# Side-chain swaps in a minibinder against a Helicobacter pylori protein

The target is the tetrahydrofolate dehydrogenase/cyclohydrolase NAD(P)-binding domain protein of Helicobacter pylori.

Target sequence: MNNLNPEIVEFLHKNNKKMIIEKASNKELELLKDANFKQNIRASLDHDAIAHILKRHGVNSVNVKNGEIPVTNEDIANYRYIINNADAIIRTLDKYDKEAITAFKQINGYAVVVEQAINKKNELALKTMYKNNGSYKNNEVYKAFSSTSLDADAKVRHRLSSYSGAEKNNT

Starting binder sequence: QESSSLSSEVRRQAYERYKRFRKEIEKRYKKQLKEAAKNNADDEDIAFLKLFFQDQLDILTIFYQFALYREAQ

Computed backbone of the complex, before any changes:
Amino acid sequence: MNNLNPEIVEFLHKNNKKMIIEKASNKELELLKDANFKQNIRASLDHDAIAHILKRHGVNSVNVKNGEIPVTNEDIANYRYIINNADAIIRTLDKYDKEAITAFKQINGYAVVVEQAINKKNELALKTMYKNNGSYKNNEVYKAFSSTSLDADAKVRHRLSSYSGAEKNNT
Amino acid sequence: QESSSLSSEVRRQAYERYKRFRKEIEKRYKKQLKEAAKNNADDEDIAFLKLFFQDQLDILTIFYQFALYREAQ
């Protein structure tokens, strides 16, 4: 269930608020089971994430000027729907080499990318969200951290990426 | 006057809704604690019930604060 709308997103942003959204999905928990977190982790959305996303990926951002599709408050309000209906969700590292999970949802000719990470309060916090033209399978984060076809190959690729410290895309 | 009276009534209704839902959340939490005790729940299970209860209260508080914020706009 998504209890968010663009007005609440704006409220959280402008009033420096945080909201617990929902319990992490079983798929998210499975991806995180060997990470250092407490059980019953919950997804959260805070004002810092909203500000970061709009600054980096919103209508006037450098990334949009360089070809990204703008992220709006409506997109942010739907971030759990995007994750829960993603075409792929995988374990990744963020731009600071911290553990994350990243969801990819293909929408015709573009993909929405949503990154979450476990914070100090044991929450699965939204970190970034952006929209790229083209297939999500061409996304550099996806290529660095995922296998295209087989579970065994996916595990090997993931382990090799962890050792190599693969570079992350601009998020 | 009509505008002021309506605004006060909207704020009063938001507070009454908040109180009603808070009471429901507290009642459910107490029931869940009694059931957990009856079933010899461990410390982790109890901690989860408490976390879930706090999350429900936090969410309710956000919706209440949002209702007041929207009315003040």

Each structure and each effect described here comes from computation rather than measurement.

## F to P at position 63 and Y to F at position 69

Predicted binding is greatly reduced relative to the starting design, which is the running best. In the binder's second helix, F63 rests against target N3, I8 and M19, and Y69 against target F11 and N15. The variant cannot be placed reliably on the target, so its new contacts are unknown. Proline interrupts helical hydrogen bonding and is a likelier culprit than the lost tyrosine hydroxyl, although neither swap is tested alone.

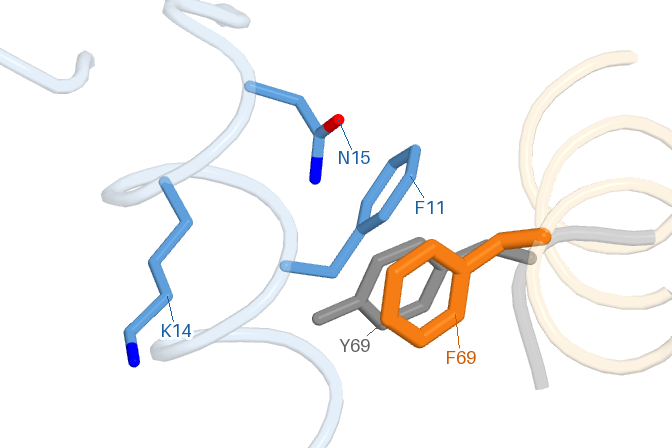
Y to F at position 69, overlaid on the earlier design's pose near target F11, K14 and N15, with the old side chain gray, the new one orange and target residues blue. Only one of the repeated predictions is pictured each time, with dashes for its possible hydrogen bonds; the discussion ignores those that don't recur across predictions.

## D to N at position 55

This swap is computed to be strongly unfavorable. Binder D55 touches target I20 and forms a salt bridge with target R42, whereas the variant has no dependable binding pose. Asparagine keeps nearly the same shape but is neutral, which suggests that the charge matters.

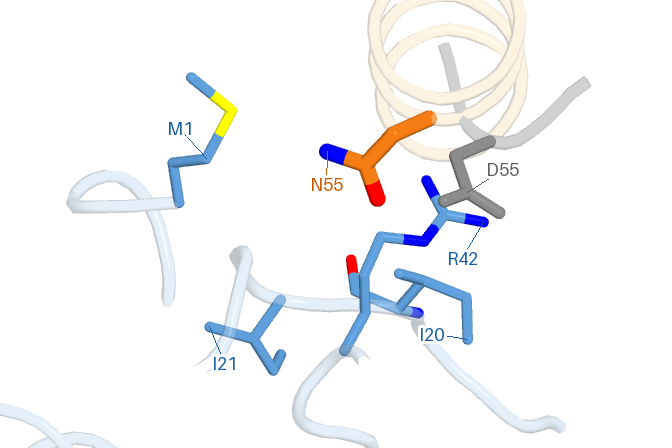
D to N at position 55, with target M1, I20, I21 and R42.

## I to Y at position 59, I to F at position 62 and F to L at position 63

Predicted binding falls sharply. Binder I59 only grazes target M19 and I20, but I62 sits against target F11, L12 and K17, next to F63. All three replacements can make nonpolar contacts, yet no convincing complex emerges. Two added rings and one removed ring may spoil the fit to this largely hydrophobic patch.

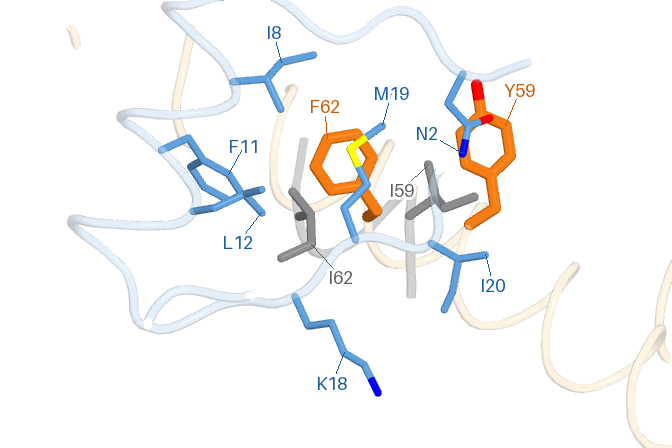
I to F at position 62 and I to Y at position 59, with target I8, F11, L12, M19 and I20.

## E to M at position 44, Q to N at position 65 and F to Y at position 66

Together these swaps are computed to be very unfavorable. Binder E44 brushes target Q39, Q65 leans on target F11, and F66 lies against target E7, I8 and F11. Asparagine shortens the reach of position 65, and tyrosine brings a hydroxyl into mostly nonpolar surroundings. With the variant's pose uncertain, the contacts do not reveal which swap is responsible.

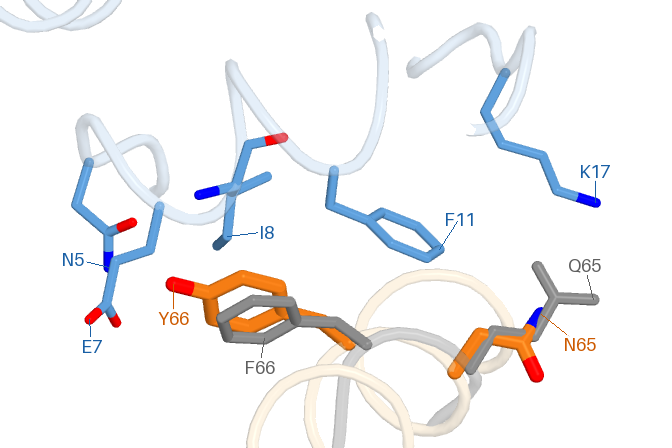
F to Y at position 66 and Q to N at position 65, overlaid on the earlier pose near target E7, I8, F11 and K17.

## D to W at position 55, F to V at position 63 and F to M at position 66

Again, predicted binding is much reduced, and the binder finds no clear placement. Tryptophan cannot reproduce the salt bridge to target R42, while valine and methionine replace both rings that flank target I8. Losing the charge may be enough, given the result with asparagine.

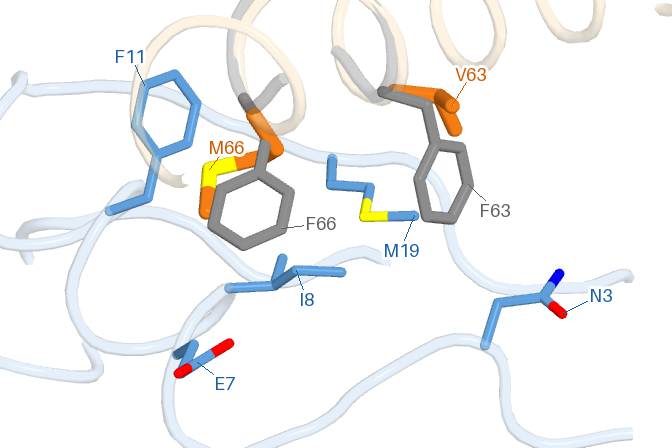
F to M at position 66 and F to V at position 63, overlaid on the earlier pose near target N3, E7, I8, F11 and M19.

## D to Q at position 55

This variant shows a large reduction in predicted binding, with no trustworthy pose. Glutamine can form hydrogen bonds and reaches farther than aspartate, but it offers target R42 no opposite charge. Two neutral amides of different lengths give the same result, strengthening the inference that this site needs an acid.

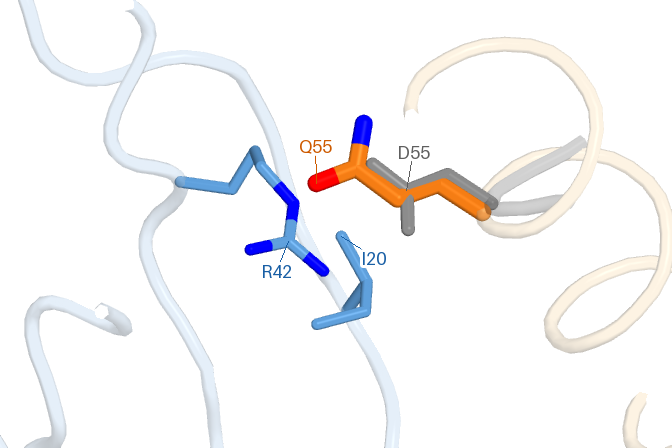
D to Q at position 55, overlaid on the earlier pose beside target I20 and R42.

## I to R at position 59, F to N at position 66 and Y to E at position 69

The combination is computed to be highly unfavorable and leaves the complex poorly defined. Arginine introduces a charge near target M19 and I20, and the other swaps remove two rings from target F11. Small or charged polar groups probably cover this nonpolar surface poorly.

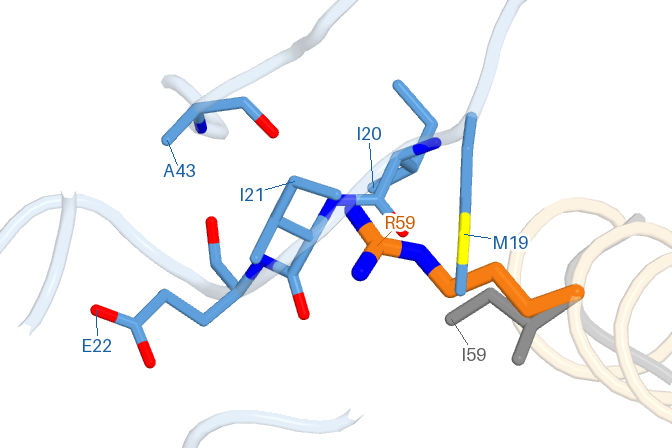
I to R at position 59, overlaid on the earlier pose near target M19, I20, I21, E22 and A43.

## F to Q at position 63, F to E at position 66 and Y to V at position 69

Predicted binding drops steeply, and no pose is well supported. The binder loses all three aromatic side chains along target I8 and F11. Glutamate at position 66 may also be repelled by target E7, though the individual effects cannot be separated.

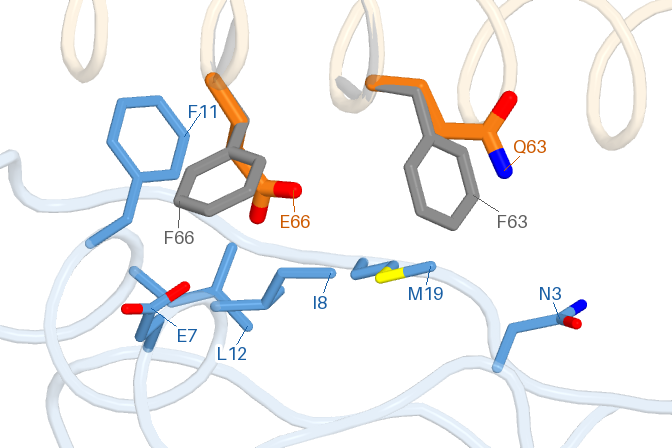
F to Q at position 63 and F to E at position 66, overlaid on the earlier pose near target E7, I8, F11 and M19.

## I to E at position 62

On its own, this swap greatly reduces predicted binding. Binder I62 contacts target F11, L12 and K17, so an acid might seem a reasonable partner for the lysine, but the variant does not dock convincingly. The likely cost is stripping water from a carboxylate to put it beside phenylalanine and leucine. The starting design remains the running best.

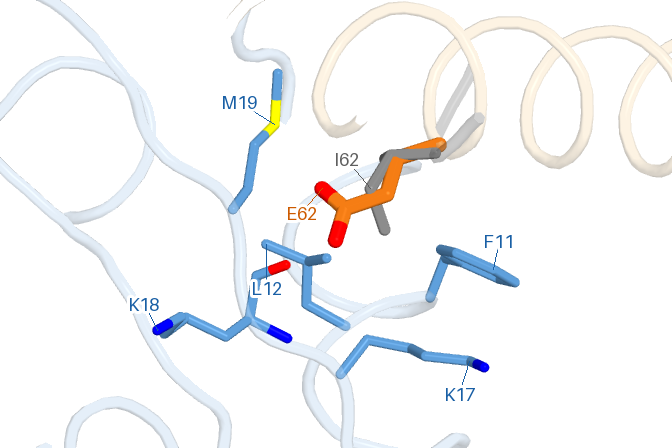
I to E at position 62, overlaid on the earlier pose near target F11, L12, K17 and M19.

## Y to W at position 69

Predicted binding is improved, and this variant becomes the running best. Binder Y69 contacts target F11 and N15, whereas W69 keeps F11 and trades N15 for E10. The broader indole ring plausibly covers more of the target helix while preserving the aromatic pairing. Because this is the only swap, the gain can be assigned to it.

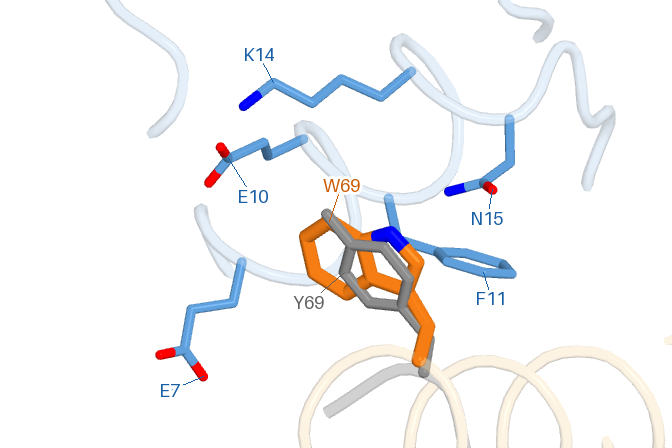
Y to W at position 69, with target E7, E10, F11, K14 and N15.

## F to V at position 48, D to N at position 55 and F to D at position 63

Against the new running best, this set is computed to be strongly unfavorable, with no credible pose. Valine shrinks a binder side chain that touches target K23 and N40, and aspartate puts a charge beside target I8 and M19. The set also repeats the costly loss of the salt bridge to target R42, so it says little about position 48.

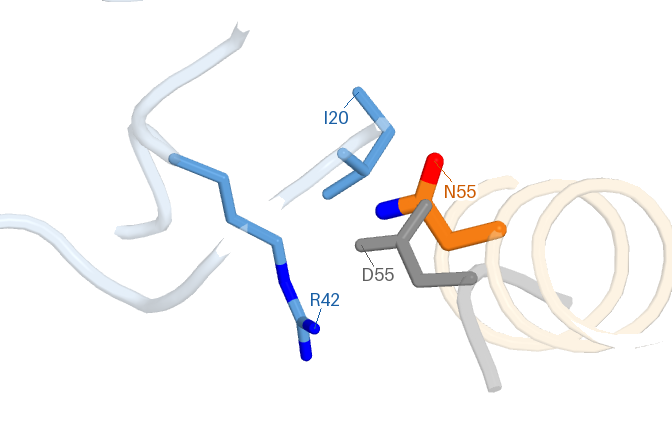
D to N at position 55, with target I20 and R42.

## F to D at position 48 and L to Q at position 51

The pair is computed to be favorable and joins W69 in the running best. Where binder F48 lies against target K23 and N40, D48 makes a hydrogen bond to N40. Binder Q51 keeps the contact that leucine has with target R42. This end of the interface is polar and rich in basic residues, which may explain why polar side chains suit it. The new hydrogen bond is a possible source of the gain, but neither swap is isolated.

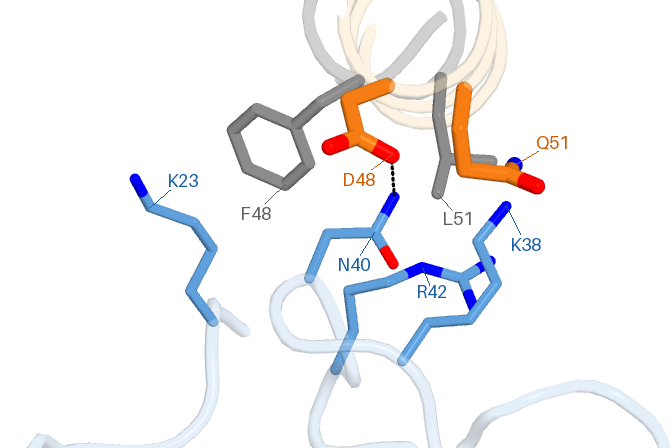
F to D at position 48 and L to Q at position 51, with target K23, K38, N40 and R42.

## E to A at position 24, I to L at position 62 and Q to E at position 65

Predicted binding improves, and all three swaps are carried forward. Position 24, in the binder's first helix, has no steady target contact before or after. Binder L62 touches the same target residues as isoleucine does in the preceding design: F11, L12, K17 and M19. Position 65 exchanges its contact with target F11 for a salt bridge with target K17, and the unchanged binder R70 gains a contact with target E7.

The salt bridge is an attractive explanation, although the credit belongs to the set. Compared with glutamate at position 62, this arrangement pairs an acid with the lysine while leaving the hydrophobic contacts intact.

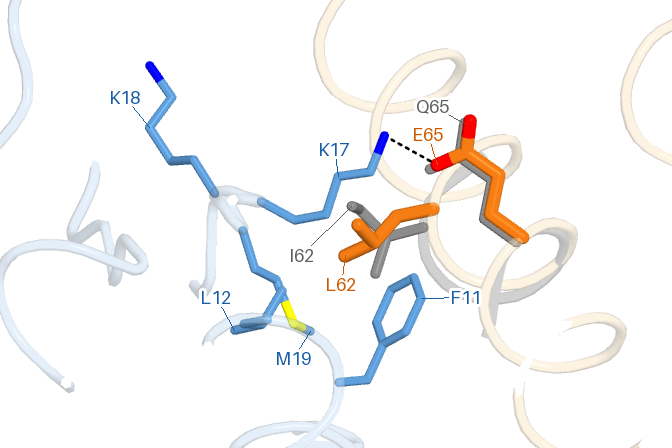
I to L at position 62 and Q to E at position 65, with target F11, L12, K17 and M19.

## D to N at position 48 and F to D at position 52

Predicted binding is essentially unchanged, so the running best stands. In that design, binder D48 forms a salt bridge with target K38 as well as its hydrogen bond to target N40. N48 loses the bridge but keeps the hydrogen bond and nestles against N40. Binder F52 has no steady target partner, whereas D52 forms a salt bridge with target K23, and binder I59 gains contact with target I20. One salt bridge might be compensating for the other, or both might contribute little.

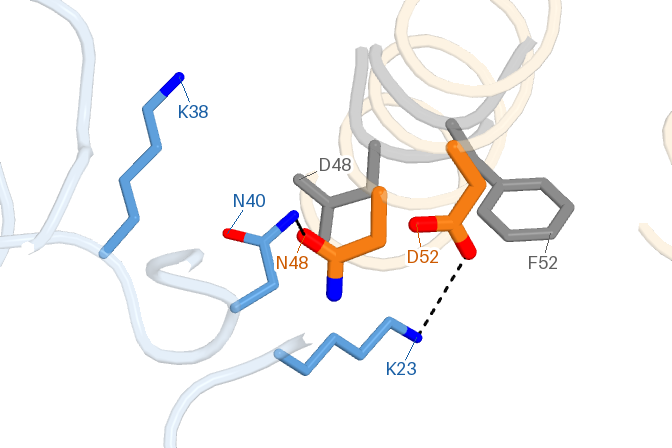
D to N at position 48 and F to D at position 52, with target K23, K38 and N40.

## D to N at position 48

Alone, this swap also leaves predicted binding about the same, and it is not retained. Binder N48 again gives up target K38 while keeping its hydrogen bond to target N40. The K38 bridge therefore appears dispensable, and aspartate at position 52 adds no evident benefit. The same swap is very costly at position 55, showing how much the computed value of a charge depends on its setting.

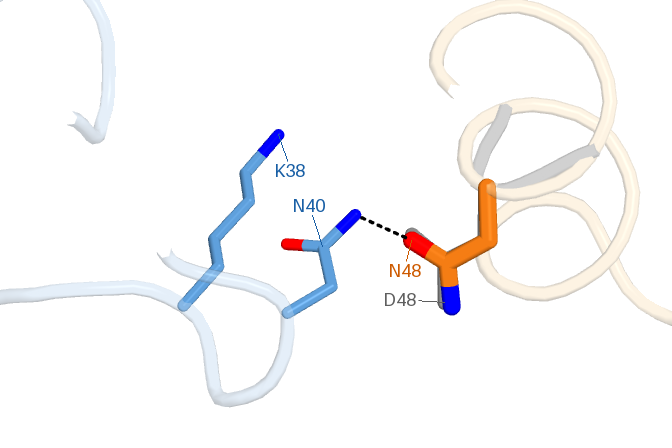
D to N at position 48, with target K38 and N40.

## The final design and what the target favors

The best design carries E to A at position 24, F to D at position 48, L to Q at position 51, I to L at position 62, Q to E at position 65 and Y to W at position 69. Its predicted binding is greatly improved over the start, and its interface is modelled with confidence.

Final binder sequence: QESSSLSSEVRRQAYERYKRFRKAIEKRYKKQLKEAAKNNADDEDIADLKQFFQDQLDILTLFYEFALWREAQ

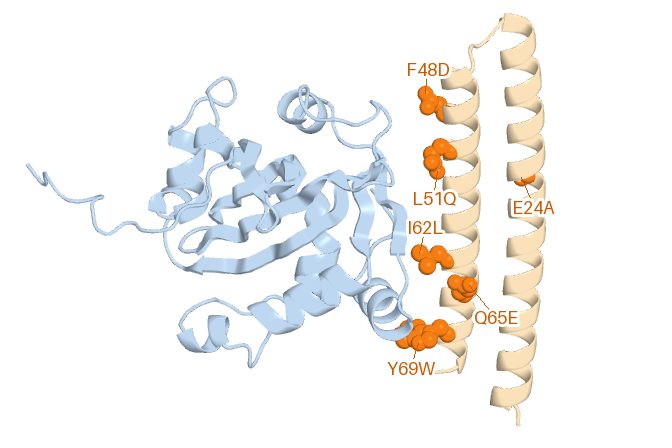
The whole final complex, with the target pale blue, the binder pale orange and side chains that differ from the start as orange spheres.

The predictions favor a binder helix that is nonpolar where it meets target I8, F11, L12 and M19. Leucine or isoleucine suits binder position 62, and tryptophan is preferred to tyrosine at 69. Phenylalanines at 63 and 66 are best kept, since every variant replacing either fares far worse, although always alongside other swaps.

Around that patch, the predictions favor polar partners. The clearest need is aspartate at binder position 55, facing target R42. Position 48 accepts either aspartate or asparagine for a hydrogen bond to target N40. Glutamine at 51, against target R42, and glutamate at 65, paired with target K17, each belong to a favorable combination.

The main things to avoid are neutralizing position 55 and placing an acid at 62. With less certainty, the predictions also discourage proline within the binding helix and the loss of its aromatic cluster.